Scientist: How can a small helical binder cover exposed hydrophobic side chains when polar and charged groups lie all around them? That is the problem on this putative pre-16S rRNA nuclease from Haemophilus influenzae.

The target sequence: MGITALAFDFGTKSIGCAIGQSITGTAQALPAFKAQDGIPNWEAIEKCLKEWKPDVVIVGLPLNMDGTEQNLTLLARKFANRLQGRFGVNVHLQDERLTTTQARSEIFERGGFKALKKGKVDGISACLILESWFECTEY

The starting minibinder: NPGKPYDQMTPAERRAYDARERRKRMIRFKARGQIKELKRERARMFASGNIDELELHRINFFIRMAKERIKRLQ

Here is the predicted structure of the unmutated complex.
């Protein structure tokens, strides 16, 4: 049984976004959201959620490579809590260190970072988060 | 995709290649099923006369994504 998932790549000035389905295990970038000190236009977020009706929402967790948290990590957790609190969505955190070789290869086959620089460049990281989440939860 | 011919692969390389090909076939099969179900949902929406433009956009988007996935796995 497949699910629809929406992923966010949290940032203090921009929040990347991607949409995907578990059946095919692929994601496609959506336009990023502007943010100010990590605060987006929540109306724009709500509109996105109503448009895509995701079963789950994935927020990337930007840990340091040694697994410790940084200030950005704390802000990403706050963003995830706000999504759940404001909209009642089912939110999962994805350790961004878990990007898989297969997810990177599939994004490269879709034109990679070079092909995306003119279009949905801001969404590359969100696609990596979402496709990695599909692979981590696929058994 | 350039690579070593199958008859020149080690047994381990053959197992990995075969696993990837089985995975591609499975994904293509599931994607075709998803397209069929999405098209059925779209037909029901039109038959009901209650056209939800956001839902129609969502359905068409996922049909396109599934078709693109099939194409890339050829």
């Amino acid at each position: 049984m497949g699910i629809t998932a929406l992923a966010f790549d949290f940032g203090t000035k921009s929040i990347g976004c991607a949409i995907g389905q578990s059946i095919t295990g692929t994601a496609q970038a959506l336009p990023a959201f502007k943010a100010q000190d990590g605060i987006p236009n929540w109306e724009a977020i709500e509109k996105c959620l109503k448009e895509w009706k995701p079963d789950v929402v994935i927020v990337g967790l930007p840990l340091n490579m040694d697994g410790t948290e940084q200030n950005l990590t704390l802000l990403a957790r706050k963003f995830a809590n706000r999504l759940q609190g404001r909209f009642g969505v089912n939110v999962h955190l994805q350790d961004e260190r878990l990007t898989t070789t297969q997810a990177r290869s599939e994004i490269f086959e879709r034109g990679g970072f070079k092909a995306l620089k003119k279009g949905k460049v801001d969404g590359i990281s969100a696609c990596l988060i979402l496709e990695s989440w599909f692979e981590c939860t696929e058994y | 995709n350039p690579g070593k011919p199958y008859d020149q692969m080690t047994p381990a390389e053959r197992r990995a290649y075969d696993a990837r090909e089985r995975r591609k076939r499975m994904i293509r099969f599931k994607a075709r099923g998803q397209i069929k179900e999405l098209k059925r949902e779209r037909a029901r929406m039109f038959a009901s006369g209650n056209i939800d433009e956001l839902e129609l956009h969502r359905i068409n988007f996922f049909i396109r994504m599934a078709k693109e996935r099939i194409k890339r796995l050829q």

Colleague: The binder's second helix lies across the target's I19 and W52, with E51 and K53 toward one end and E106 and R110 toward the other. All structures and effects on binding here are computed, not measured.

Scientist: What happens with Q34S/D52P in the binder?

Colleague: The pair is predicted to destabilize the complex. Q34, in the first helix, hydrogen-bonds to the target's Q21 and touches I23, while D52, in a loop, forms a salt bridge with the target's K53. Serine is shorter and proline uncharged, but the variant cannot be placed reliably, and neither edit can be blamed alone.

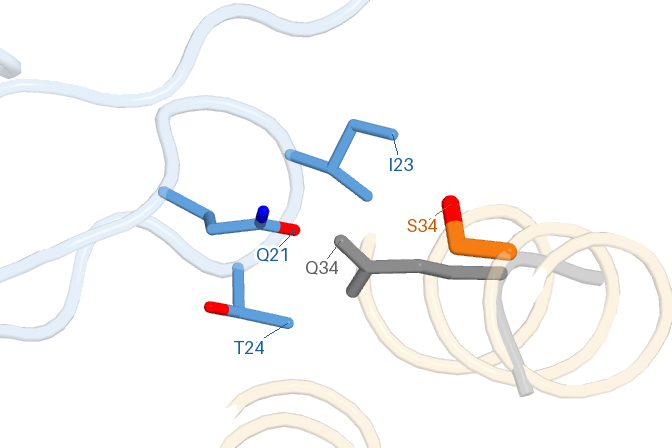
Q34S laid onto the earlier pose near Q21, I23 and T24, with the old side chain gray, the new one orange and target residues blue. In every panel, a dashed line is a polar contact in that particular model; only those that persist from model to model count as bonds in the text.

Scientist: And R72H, in the second helix?

Colleague: Predicted binding is essentially unchanged. R72 rests against the target's R110, positive beside positive, whereas histidine meets E109. Removing that like-charge pairing seems insufficient in itself.

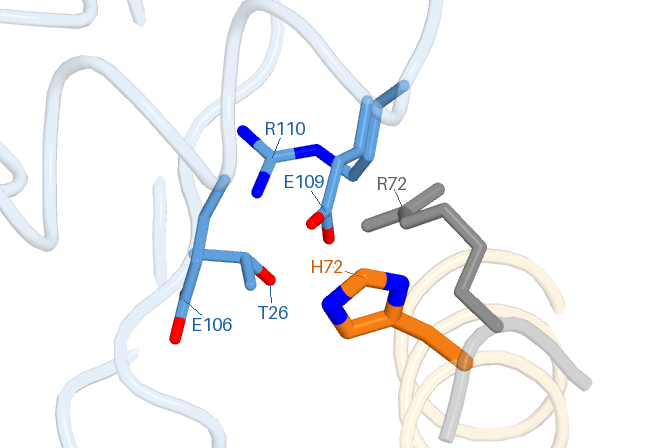
R72H with the target's T26, E106, E109 and R110.

Scientist: What about Q34L?

Colleague: It is a predicted gain and becomes the reference. Leucine gives up the hydrogen bond but lies against the target's M1, Q21 and I23. Nonpolar contact apparently serves this spot better than the amide does.

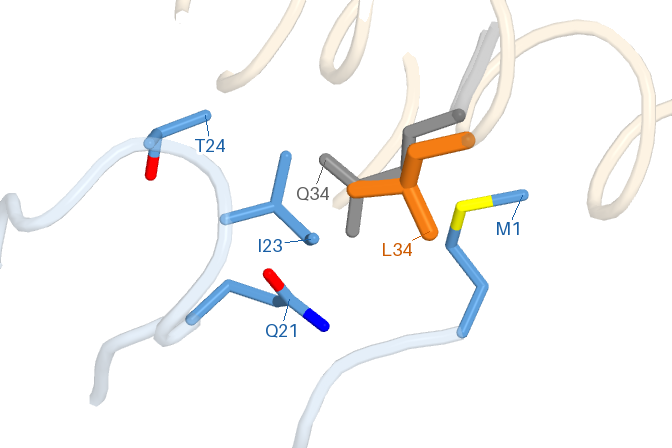
Q34L with the target's M1, Q21, I23 and T24.

Scientist: How does F61Q fare?

Colleague: It is a much poorer predicted binder. The ring of F61, in the second helix, covers the target's I19, Q28 and W52. With glutamine no dependable arrangement emerges, probably because a flexible amide cannot replace that broad hydrophobic face.

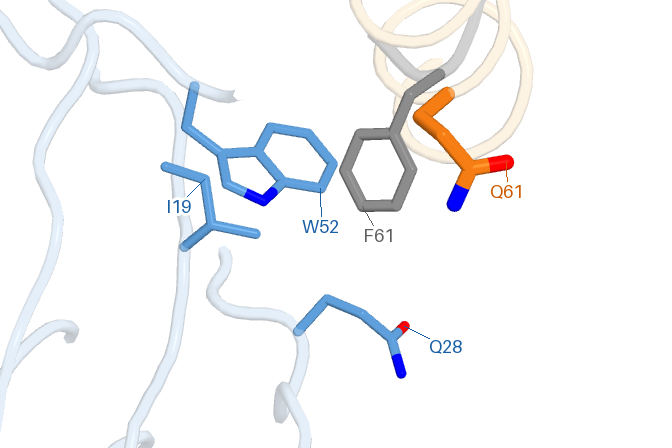
F61Q with the target's I19, Q28 and W52.

Scientist: What does H57R do in the same helix?

Colleague: It is predicted to stabilize the complex and is carried forward. Histidine hydrogen-bonds to the target's E51, yet arginine finds no lasting partner. The binder's L54 now touches E51, but the contacts do not clearly explain the gain.

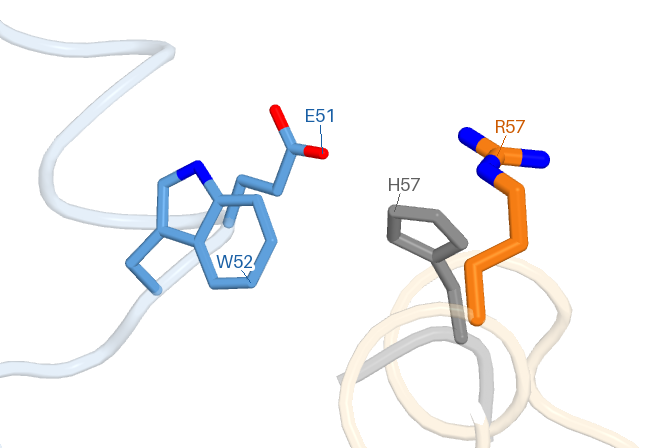
H57R with the target's E51 and W52.

Scientist: Suppose the next step is A19R/R57H?

Colleague: That gives a predicted loss. Binder position 19, in the first helix, has no steady hold on the target with either residue, and the restored histidine only grazes E51. The binder's L54 loses E51, and its M65 loses Q28. Undoing the previous edit may contribute, but this step does not separate the two.

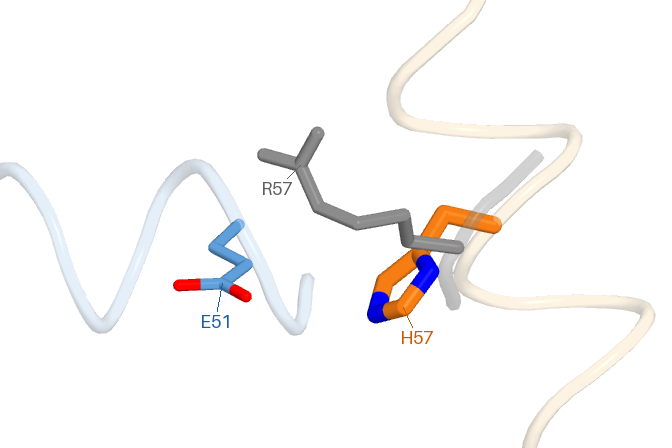
R57H beside the target's E51.

Scientist: What about F62S?

Colleague: The predicted loss is large. F62, in the second helix, nestles among the target's T4, I19, Q21 and W52. Serine likely leaves that space unfilled, and the variant's position on the target becomes uncertain.

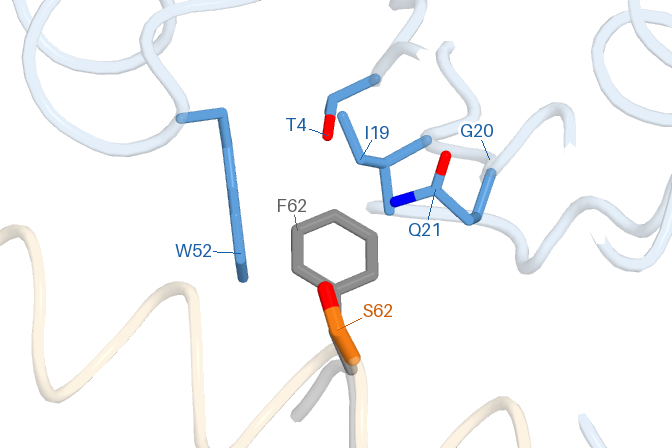
F62S with the target's T4, I19, G20, Q21 and W52.

Scientist: And R58K, also in that helix?

Colleague: It is predicted to destabilize the complex strongly. Both side chains lie against the target's W52, and lysine even hydrogen-bonds to its backbone, but the binder's E55 loses its salt bridge to K53. These shifts hardly account for so large an effect. Positive charge alone appears not to suffice, so arginine's flat guanidinium group may matter.

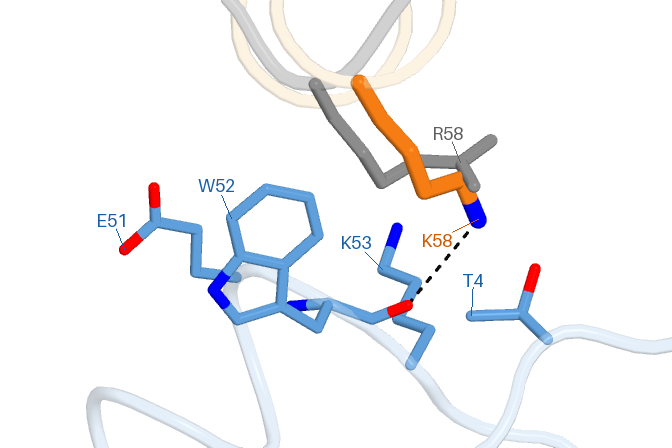
R58K with the target's T4, E51, W52 and K53.

Scientist: What comes of R69D?

Colleague: A better predicted binder, and the new reference. R69, in the second helix, hydrogen-bonds to the backbone of the target's T24, touches T24 and T26, and forms a salt bridge with E106. Aspartate keeps only T26, now with a hydrogen bond. A short acceptor may fit beside that threonine better, and negative charge may suit the basic residues nearby.

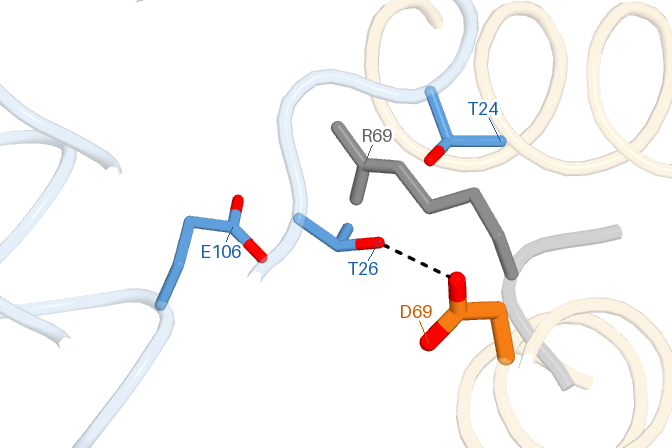
R69D with the target's T24, T26 and E106.

Scientist: How about F61Y?

Colleague: There is no clear predicted change, so phenylalanine stays. Tyrosine retains contact with the target's I19 and W52 and hydrogen-bonds to Q28, as does the binder's E68. The ring seems to do the work, with the new bonds adding little.

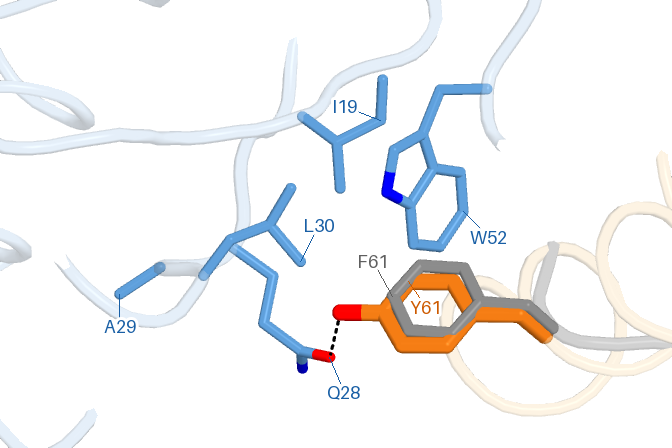
F61Y with the target's I19, Q28, A29, L30 and W52.

Scientist: And R58Y?

Colleague: That brings a large predicted loss. In the current reference, R58 lies along the target's W52 and hydrogen-bonds to its backbone and to T4. The tyrosine variant has no trustworthy placement. A rigid ring presumably cannot reproduce arginine's reach and spread of hydrogen-bond donors.

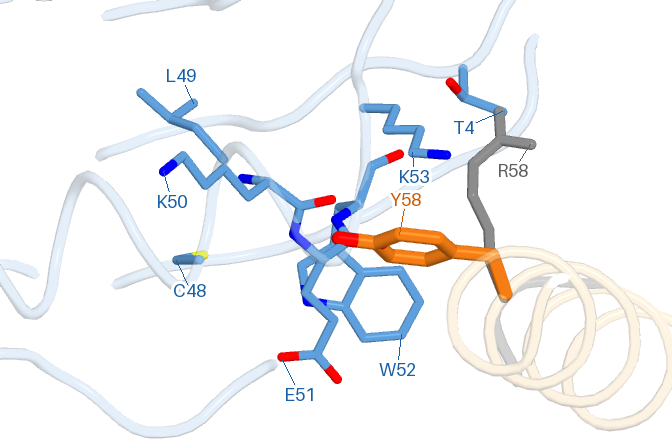
R58Y laid onto the earlier pose near the target's T4, E51, W52 and K53.

Scientist: What does F61V do?

Colleague: It is predicted to destabilize the complex greatly. Valine still reaches the target's W52 but loses I19 and Q28, while the binder's M65 shifts toward I19 and away from T26 and A27. Taken with glutamine and tyrosine, this suggests that the position needs aromatic size and shape as well as hydrophobicity.

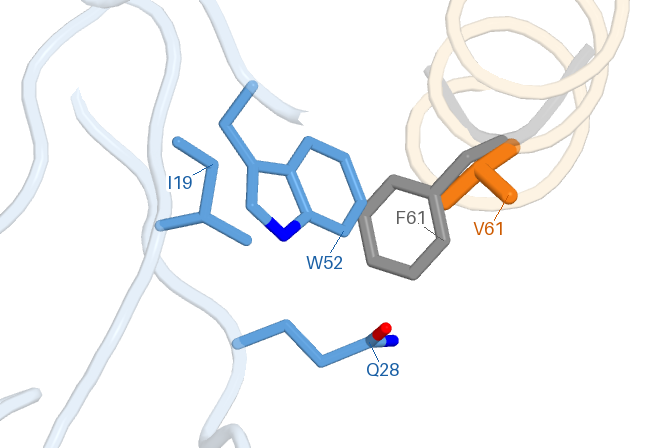
F61V with the target's I19, Q28 and W52.

Scientist: What about R57H/R72I?

Colleague: Together they give a predicted gain, and both enter the reference. Histidine again hydrogen-bonds to the target's E51 and touches W52. Isoleucine leaves R110 for F113 and K114, and the binder's L73 settles against R110. Trading like charges for hydrophobic contact is a plausible cause, especially as histidine at 57 fares worse earlier, but isoleucine is never tested alone.

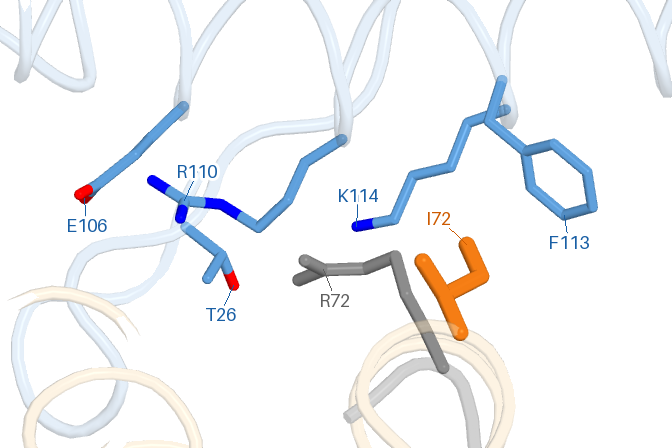
R72I with the target's T26, E106, R110, F113 and K114.

Scientist: And R58E?

Colleague: This variant is a far poorer predicted binder. R58 now hydrogen-bonds to the backbone of the target's E51 and rests against W52 and K53. Its closeness to K53 might seem to invite an acid, yet glutamate leaves the binding arrangement unresolved. It cannot donate to a backbone carbonyl, and the lysine and tyrosine results also point to a need for arginine's particular geometry.

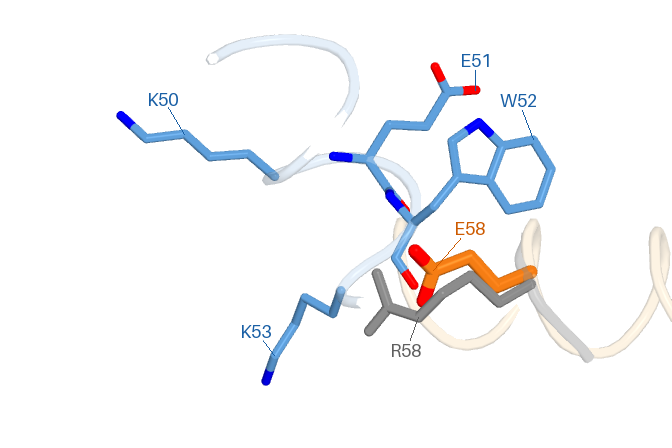
R58E laid onto the earlier pose near the target's K50, E51, W52 and K53.

Scientist: What happens with K30G, in the first helix?

Colleague: A large predicted loss follows. K30 leans on the target's I23, whereas glycine only skims I23 and T24. The binder's F62 gains contact with W52, but its L73 loses R110. Glycine removes lysine's hydrocarbon stretch and tends to loosen helices, and either could contribute.

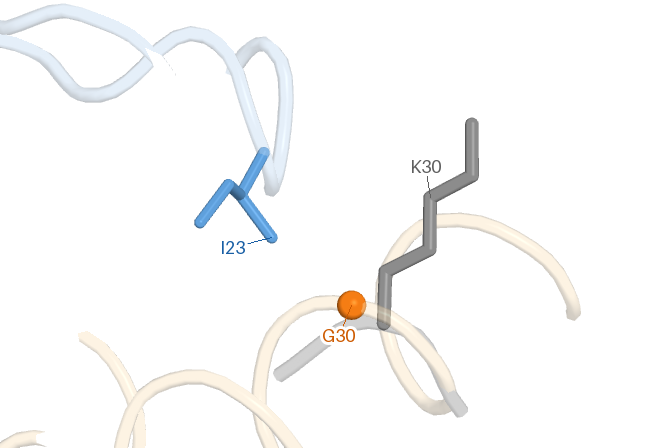
K30G beside the target's I23.

Scientist: And I27V, in the same helix?

Colleague: The prediction hardly moves, so isoleucine stays. I27 sits against the target's T26, while valine just brushes T24 and T26, and the binder's E37 picks up M1. This position seems to tolerate a little trimming.

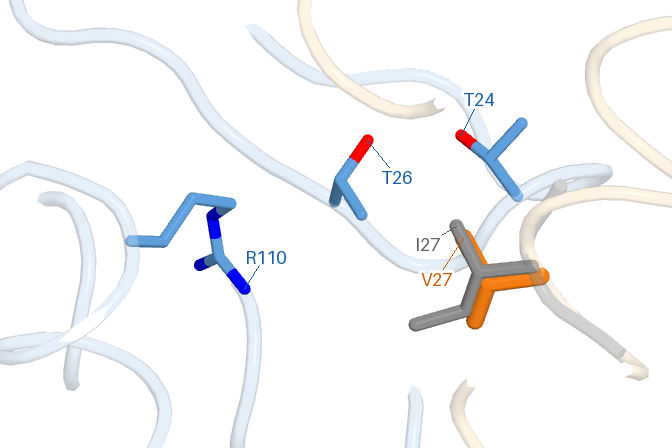
I27V with the target's T24, T26 and R110.

Scientist: Which design comes out best overall?

Colleague: The one carrying Q34L/R69D/R72I, with histidine back at 57. It is a far better predicted binder than the start, and its interface is modelled with confidence.

Its sequence: NPGKPYDQMTPAERRAYDARERRKRMIRFKARGLIKELKRERARMFASGNIDELELHRINFFIRMAKEDIKILQ

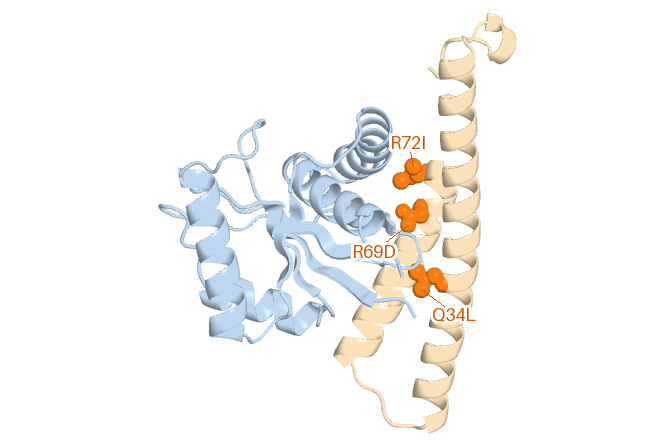
The final complex, with the target pale blue, the binder pale orange and side chains that differ from the start as orange spheres.

Scientist: So what does this target want from a binder?

Colleague: The predictions favor an aromatic core on the second helix: phenylalanine or tyrosine at binder position 61 over the target's I19 and W52, and phenylalanine at 62 among T4, I19 and Q21. Beside it, they favor arginine at 58, along W52 and within reach of the neighboring backbone.

Around the target's I23, they favor leucine at 34 and keeping lysine at 30. Farther along the second helix, aspartate at 69 hydrogen-bonds to the target's T26 and, in the final design, pairs with K114. Isoleucine at 72 appears to suit F113 and K114, though its own share is uncertain, and the preference at 57 remains unsettled.

The predictions argue against shrinking the aromatic residues, replacing R58 even with lysine, or putting glycine at 30. They also give no reason to prize every polar contact, since leucine at 34 and aspartate at 69 each give one up for a predicted gain.